The site on this bacterial Sel1 repeat family protein poses a problem of mixed chemistry. Its largely helical surface sets aromatic rings among histidines, amides and charged groups, so a binder has to cover the rings while making up for the water it strips from their polar neighbours.

The target sequence is: MNFEEFKTSLSLQRPPENISAYLKALWFAGKDDWESSHHTAQDIHDKSGSWIHAYLHREEGDTFNANYWYNKAARRMPGYSVQQEWEEIVKELLDTGC

The starting binder is a nanobody (VHH) with the sequence: EVQLVESGGGLVQPGGSLTLSCAASGFTGTIETMAWYRQAPGKKRELVAGIDRGGSTKYMDSVKGRFTISRDNAKNSVYLQMNSLRAEDTAVYYCAALLSDSYQDYYWGQGTLVTVSS

This is the structural model for those sequences.
Amino acid sequence: MNFEEFKTSLSLQRPPENISAYLKALWFAGKDDWESSHHTAQDIHDKSGSWIHAYLHREEGDTFNANYWYNKAARRMPGYSVQQEWEEIVKELLDTGC
Amino acid sequence: EVQLVESGGGLVQPGGSLTLSCAASGFTGTIETMAWYRQAPGKKRELVAGIDRGGSTKYMDSVKGRFTISRDNAKNSVYLQMNSLRAEDTAVYYCAALLSDSYQDYYWGQGTLVTVSS
Repeated sequence: MNFEEFKTSLSLQRPPENISAYLKALWFAGKDDWESSHHTAQDIHDKSGSWIHAYLHREEGDTFNANYWYNKAARRMPGYSVQQEWEEIVKELLDTGC
Repeated sequence: EVQLVESGGGLVQPGGSLTLSCAASGFTGTIETMAWYRQAPGKKRELVAGIDRGGSTKYMDSVKGRFTISRDNAKNSVYLQMNSLRAEDTAVYYCAALLSDSYQDYYWGQGTLVTVSS
């Protein structure tokens, strides 16, 4: 699945069945379903899960909480938009086969 | 299990002062981050002030210069000194904590009411 196919899947009512939990969290975020995205991300206990978690708290405006999760992901909070970060996370996950 | 116990809320006149306290217990490891959030009726919960383990702080703009957050790492406690209180500071104040070695989001206290009224 490439990035354009992933974006097109946002028109569906449910996430694609054959994507990772990482991509499911980003799919819910792309649907503006913060609660489902956050629930999915908090169960992923690695640096990629922490990055998604950080993004979600930045998107909701809690930059203090978001910094905690960026640190767990070994990253810094971006200076560019939350939409650009969503695309960056999705592209990175697709490129690594996650 | 993990408990956050707030104290120090109450009724105060405009221009008055209060000190909020919160003690954390029932956890393993260290607390990375402690914070105070507040929620007024009909509004979403918002960060008031936060402090990390190294003492770096963040404040919401409307409380800068009036509120001071501090922590005692040995007691696992966080404090909020609130000076020059205004009616718009009326809210339930919640203590929150994030642990260094956990993938859990904030642990929350039960809240303490601060009412600023003449």

Residues are numbered sequentially along each chain, without an antibody numbering scheme. All structures are computed, and each change in binding expresses how a structure prediction model rates that variant's interface, with nothing measured. Each mutant is compared with its parent, the best design up to that point.

## Mutant 1: p.Thr33Phe

Thr33, in CDR1 of the binder, rests against target Phe64 and is replaced here by phenylalanine. Predicted binding is reduced, and the starting design remains the parent. The mutant has no reliably modelled position on the target, so any explanation is an inference, but a ring may need more room than threonine occupies.

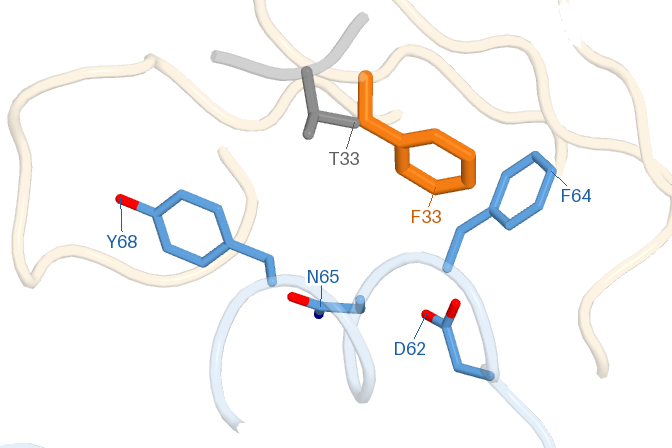
The p.Thr33Phe substitution, with the old side chain in gray, the new one in orange and target Asp62, Phe64, Asn65 and Tyr68 in blue. The close-ups each come from a single predicted structure, whose polar contacts are dashed; the text goes by what most predictions agree on, which may be fewer bonds.

## Mutant 2: p.Ser102Phe

In CDR3, Ser102 hydrogen-bonds through its backbone to target Tyr68. With phenylalanine in its place, the design ranks far worse, and its contacts are uncertain. Although a backbone bond does not require serine, a bulky hydrophobic side chain could disturb the loop shape that presents it.

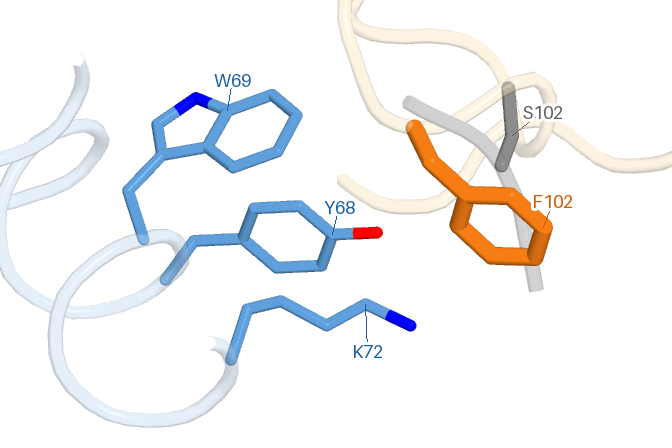
The p.Ser102Phe substitution beside target Tyr68, Trp69 and Lys72.

## Mutant 3: p.Thr33Trp

Tryptophan replaces the CDR1 threonine that lies against target Phe64. Computed binding goes down, and the model settles on no dependable complex. Since phenylalanine also loses ground here, this position probably suits a compact side chain better than an aromatic one.

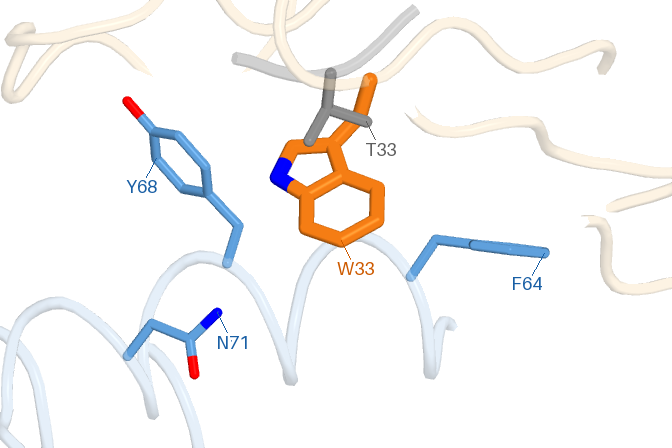
The p.Thr33Trp substitution with target Phe64, Tyr68 and Asn71.

## Mutant 4: p.Asp105His

Asp105 of CDR3 hydrogen-bonds to target His38, His53, His57 and Asn65, and also presses against His38. Changing it to histidine makes predicted binding much weaker. The new contacts cannot be assigned, but a small carboxylate plausibly fits this cluster of hydrogen-bond donors in a way that a larger, mostly neutral imidazole cannot.

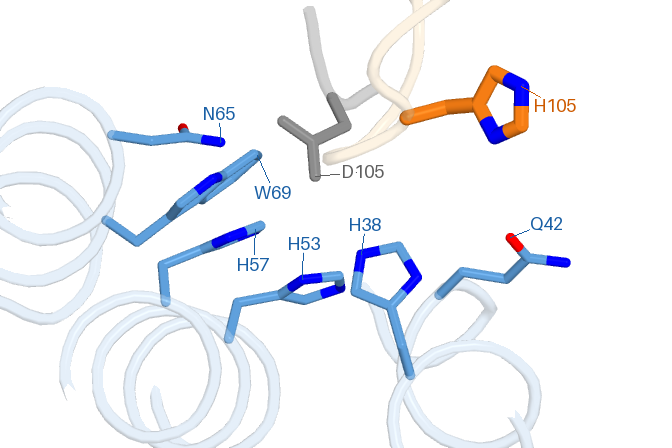
The p.Asp105His substitution among target His38, His53, His57 and Asn65.

## Mutant 5: p.Gln104Thr

Gln104 of CDR3, which only grazes target Trp69, becomes threonine. The mutant ranks far worse and yields no trustworthy arrangement of the chains. So slight a contact does not explain the loss, although threonine branches close to the backbone and might alter the loop's conformation.

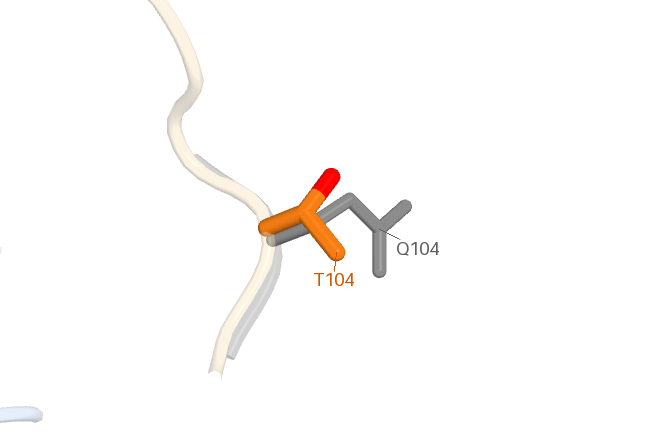
The p.Gln104Thr substitution, with no target residue near enough to be drawn.

## Mutant 6: p.Tyr103Phe

Tyr103 of CDR3 lies against target His45 and Lys72, and phenylalanine keeps its ring while removing its hydroxyl. Predicted binding is greatly reduced, leaving the ring's placement in doubt. The result suggests that a polar tip matters here, even though no hydrogen bond is assigned to the hydroxyl in the parent.

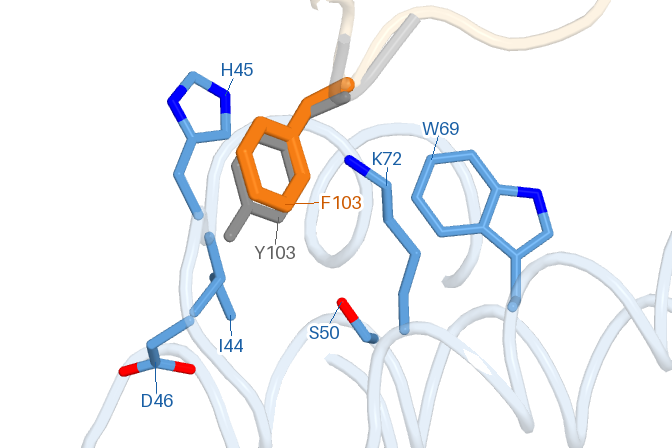
The p.Tyr103Phe substitution near target His45, Asp46, Ser50 and Lys72.

## Mutant 7: p.Gln104Tyr

Tyrosine takes the place of binder Gln104, at the fringe of target Trp69. Predicted binding is weaker, and the complex is too uncertain to inspect. The loss is smaller than with threonine, so size alone is unlikely to be the cause.

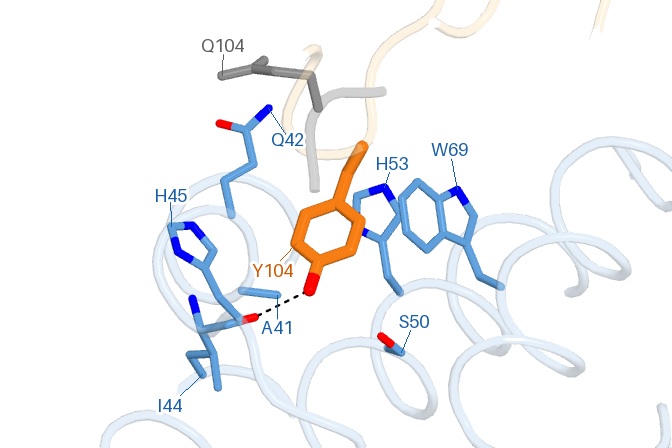
The p.Gln104Tyr substitution with target Gln42, His45, His53 and Trp69.

## Mutant 8: p.Ser102Tyr

Binder Ser102, whose backbone bonds to target Tyr68, is exchanged for tyrosine, which carries a hydroxyl on a much larger frame. Computed binding goes down sharply, with no credible binding geometry. The resemblance to phenylalanine at this position points to aromatic bulk as the likely difficulty.

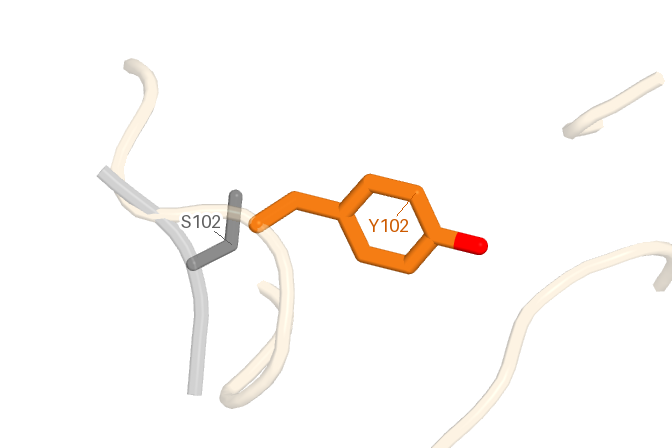
The p.Ser102Tyr mutant laid onto the parent's pose, with no target residue within drawing distance.

## Mutant 9: p.Leu98Asp

Leu98 of CDR3 makes a nonpolar contact with target Tyr68. An aspartate here ranks far worse, and the model cannot place the binder with confidence. The shorter side chain probably gives up contact with the ring while bringing a negative charge to a spot where shedding water is costly.

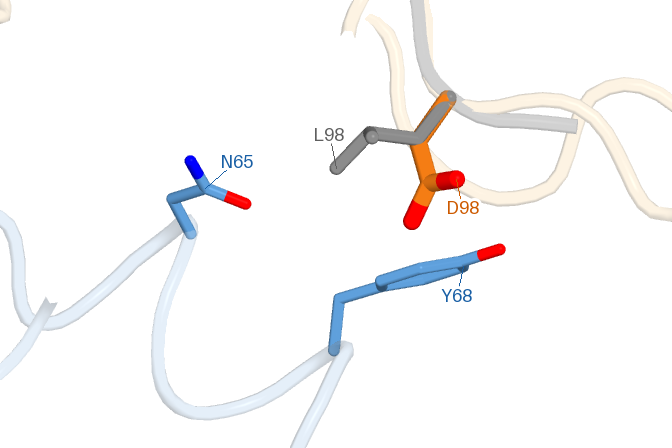
The p.Leu98Asp mutant laid onto the parent's pose, beside target Asn65 and Tyr68.

## Mutant 10: p.Tyr106Gln

Tyr106 of CDR3 leans on target Asn65 and is changed to glutamine. Predicted binding is much weaker, so the starting design is still the parent. No reliable contacts emerge, but a flexible amide may be a poor replacement for the broad, rigid surface of a ring.

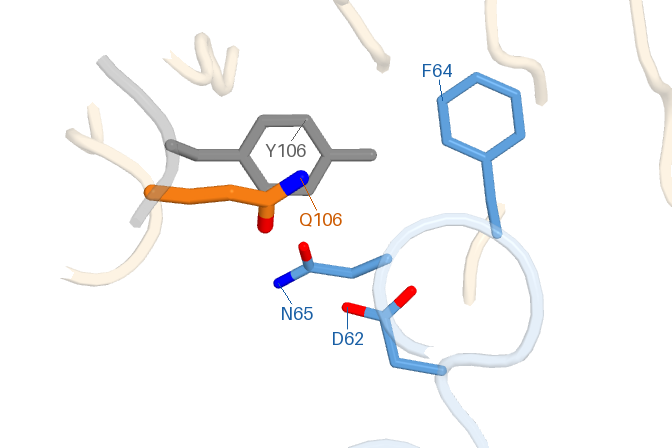
The p.Tyr106Gln substitution with target Asp62, Phe64 and Asn65.

## Mutant 11: p.Leu98Arg

Arginine replaces the binder leucine that sits against target Tyr68. Predicted binding is improved, and this mutant becomes the parent. Arg98 keeps the Tyr68 contact and adds a hydrogen bond to target Asn65, suggesting that the position rewards a side chain able both to cover the ring and to reach a polar partner. The gain comes despite losses elsewhere: binder Glu32 leaves Tyr68, and the backbones of binder Leu99 and Ser100 give up their bonds to target Tyr68 and Lys72, respectively.

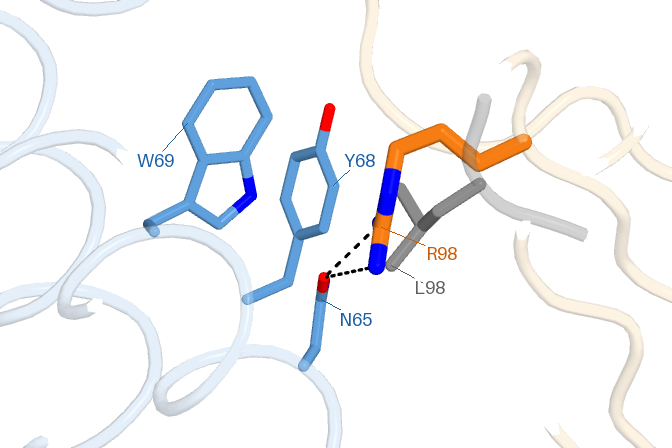
The p.Leu98Arg substitution beside target Asn65, Tyr68 and Trp69.

## Mutant 12: p.Tyr103His

In the Arg98 parent, binder Tyr103 touches target His45, Asp46 and Lys72. When histidine replaces it, computed binding goes down. His103 retains only His45, and binder Ser102 loses its backbone bond to target Tyr68. Binder Asp105 also shifts its packing from target His53 to His57 and gains a hydrogen bond to Trp69. The smaller ring seems unable to span the surface that tyrosine covers.

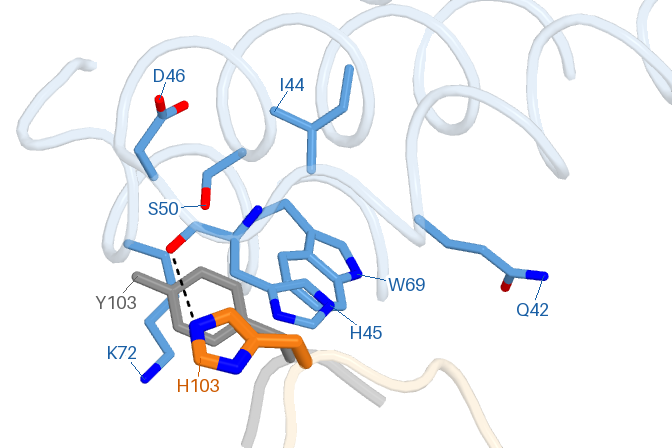
The p.Tyr103His substitution near target His45, Asp46, Trp69 and Lys72.

## Mutant 13: p.Arg98Phe

Binder Arg98, bonded to target Asn65 and resting on Tyr68, becomes phenylalanine. The design ranks far worse, and its docking is unresolved. Phenylalanine could in principle lie against the tyrosine, but it offers Asn65 no comparable hydrogen bond, and its rigid ring may fit poorly.

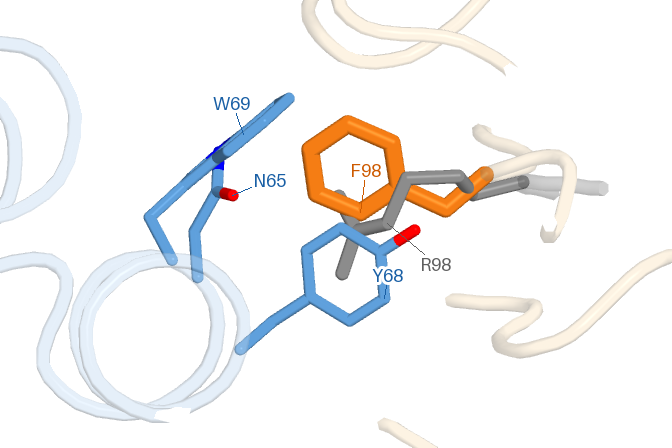
The p.Arg98Phe substitution with target Asn65, Tyr68 and Trp69.

## Mutant 14: p.Asp105Leu

Leucine replaces binder Asp105, the hydrogen-bond partner of target His38, His53, His57 and Asn65. Predicted binding is greatly reduced, and no dependable interface results. Leucine branches much as aspartate does but is nonpolar, so it would probably leave these target groups without a partner.

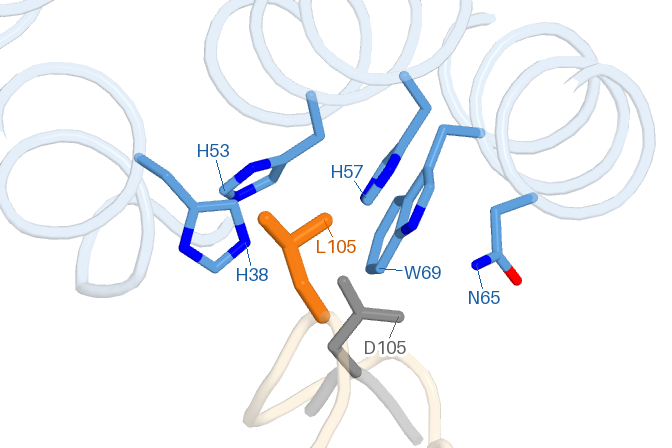
The p.Asp105Leu substitution among target His38, His53, His57, Asn65 and Trp69.

## Mutant 15: p.Arg98His

Histidine is substituted for binder Arg98, which contacts target Asn65 and Tyr68. The mutant ranks better and is carried forward as the parent. His98 preserves the hydrogen bond to Asn65 and the contact with Tyr68, and also packs against Asn65. In CDR1, Glu32 and Thr33 now meet target Tyr68, while Ala35 meets Phe64. A compact polar ring may supply the useful chemistry of arginine while letting CDR1 settle closer.

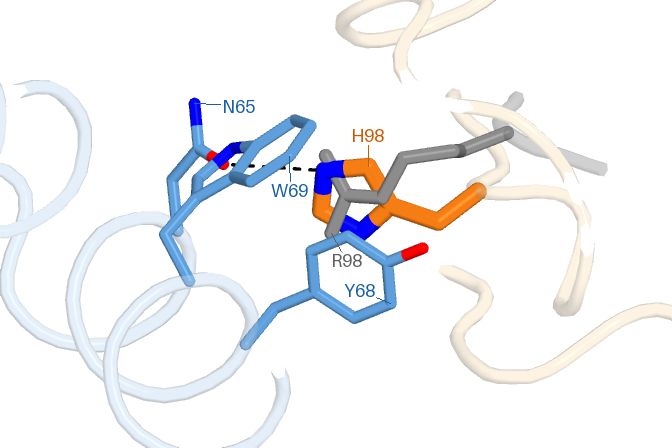
The p.Arg98His substitution beside target Asn65, Tyr68 and Trp69.

## Mutant 16: p.Gln104Tyr

This substitution is now made in the His98 parent, where binder Gln104 only brushes target Gln42 and Trp69. Predicted binding is essentially unchanged, and glutamine is retained. Tyr104 packs against Gln42, but binder Asp105 loses its hydrogen bond to target His53, and the effects may cancel. The same substitution ranks worse in the starting design, so its cost appears to depend on the surrounding sequence.

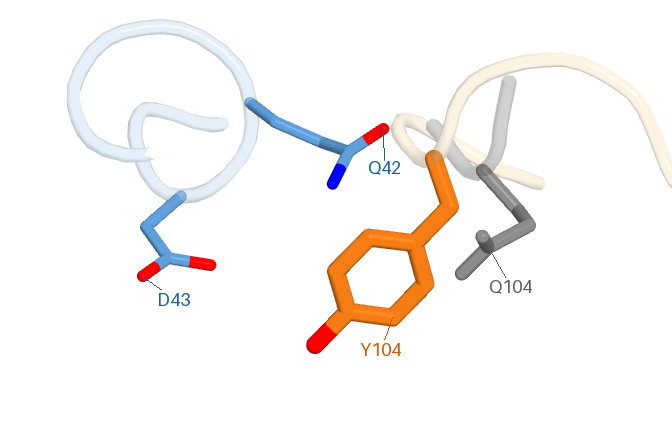
The p.Gln104Tyr substitution near target Gln42 and Asp43.

## Mutant 17: p.Asp105Val

Binder Asp105, still bonded to target His38, His53, His57 and Asn65, is changed to valine. Computed binding goes down steeply, and the binder's position is left uncertain. Taken with histidine and leucine, valine suggests that this site needs the carboxylate itself, since a similar size is not enough.

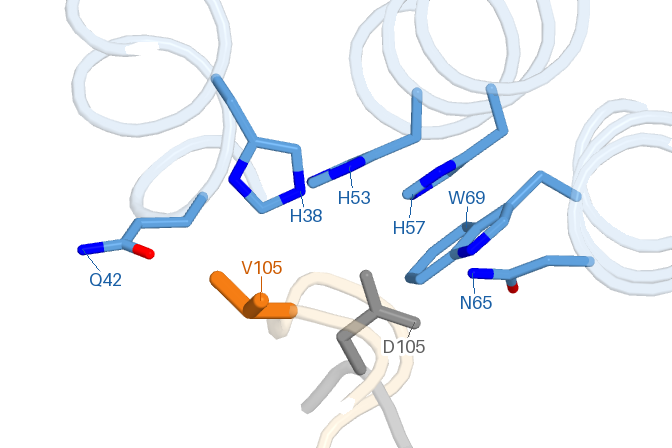
The p.Asp105Val substitution among target His38, His53, His57 and Asn65.

## Mutant 18: p.Tyr103Gln

Glutamine replaces binder Tyr103, which spans target His45, Asp46 and Lys72. Predicted binding is weaker, and Gln103 keeps only the His45 contact. Tyrosine's advantage probably lies in combining a large ring with a polar end, as phenylalanine, histidine and glutamine each supply only part of that combination.

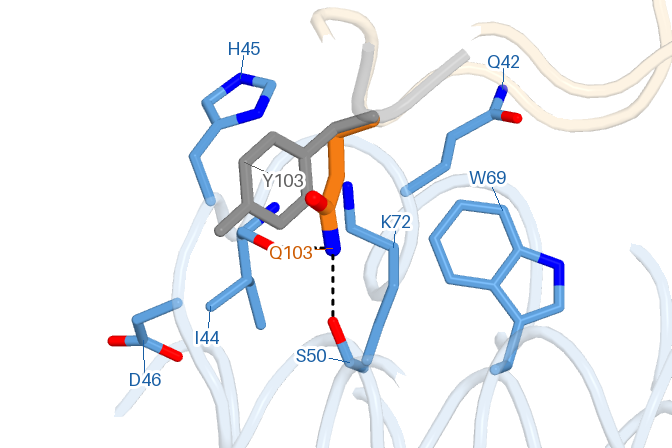
The p.Tyr103Gln substitution with target His45, Asp46, Ser50 and Lys72.

## Mutant 19: p.Ser102Asp

In the His98 parent, the backbone of binder Ser102 hydrogen-bonds to target Lys72. With aspartate here, predicted binding is improved, and the substitution is kept. The Asp102 backbone bonds to both Tyr68 and Lys72 of the target, although binder His98 loses its contacts with Asn65 and binder Thr33 leaves Tyr68. Unlike the aromatic replacements, a short polar side chain may preserve the loop's shape, and its negative charge could complement the nearby lysine, though no salt bridge is assigned.

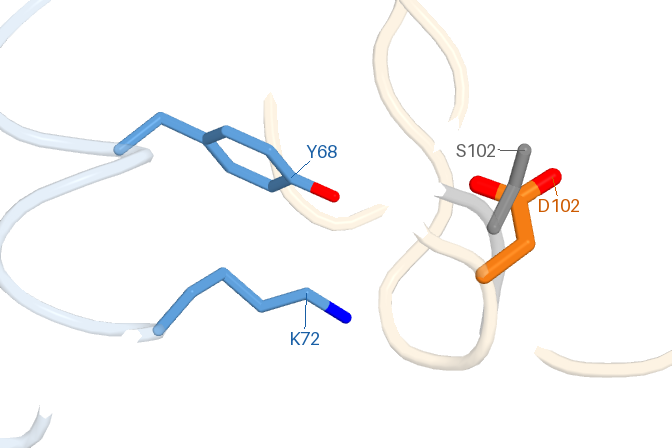
The p.Ser102Asp substitution beside target Tyr68 and Lys72.

## The resulting design and its site

The best design overall is mutant 19, which carries p.Leu98His + p.Ser102Asp relative to the start. It ranks far better than the starting nanobody, and its interface is modelled with confidence.

Its sequence is: EVQLVESGGGLVQPGGSLTLSCAASGFTGTIETMAWYRQAPGKKRELVAGIDRGGSTKYMDSVKGRFTISRDNAKNSVYLQMNSLRAEDTAVYYCAAHLSDDYQDYYWGQGTLVTVSS

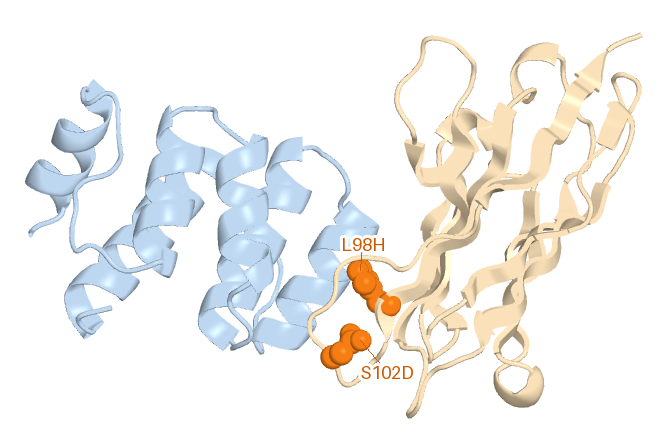
The whole final complex, with the target in pale blue, the binder in pale orange and the side chains of p.Leu98His + p.Ser102Asp as orange spheres.

The predictions favor a binder that covers target Phe64 and Tyr68 while pairing with the polar groups around them. Phe64 is met by binder Thr33 and Ala35 of CDR1, Lys58 of CDR2 and framework Leu47, and framework Tyr37 hydrogen-bonds to target Asp62. Of these binder positions only 33 is varied, and threonine is preferred to large rings. Target Tyr68 is covered by binder Glu32 and His98, while the CDR3 backbone at Leu99, Ser100 and Asp102 supplies hydrogen bonds to target Tyr68 and Lys72.

Within CDR3, the predictions favor a side chain at 98 that can both pack and donate a hydrogen bond, with histidine ahead of arginine. Its bond to target Asn65 is absent from the final model, however, and cannot be the whole explanation. Position 102 does best with a short polar residue, especially aspartate, and positions 103 and 106 with tyrosine. Aspartate at 105, facing the target's histidines, outranks every replacement tried, although the final model retains only its bond to His53.

The choices to avoid, on the same computed evidence, are aromatic bulk at binder positions 33 and 102, aspartate or phenylalanine at 98, and loss of the carboxylate at 105 or of the tyrosines at 103 and 106. Glutamine is best left at 104, where threonine greatly weakens predicted binding even though the original side chain hardly reaches the target.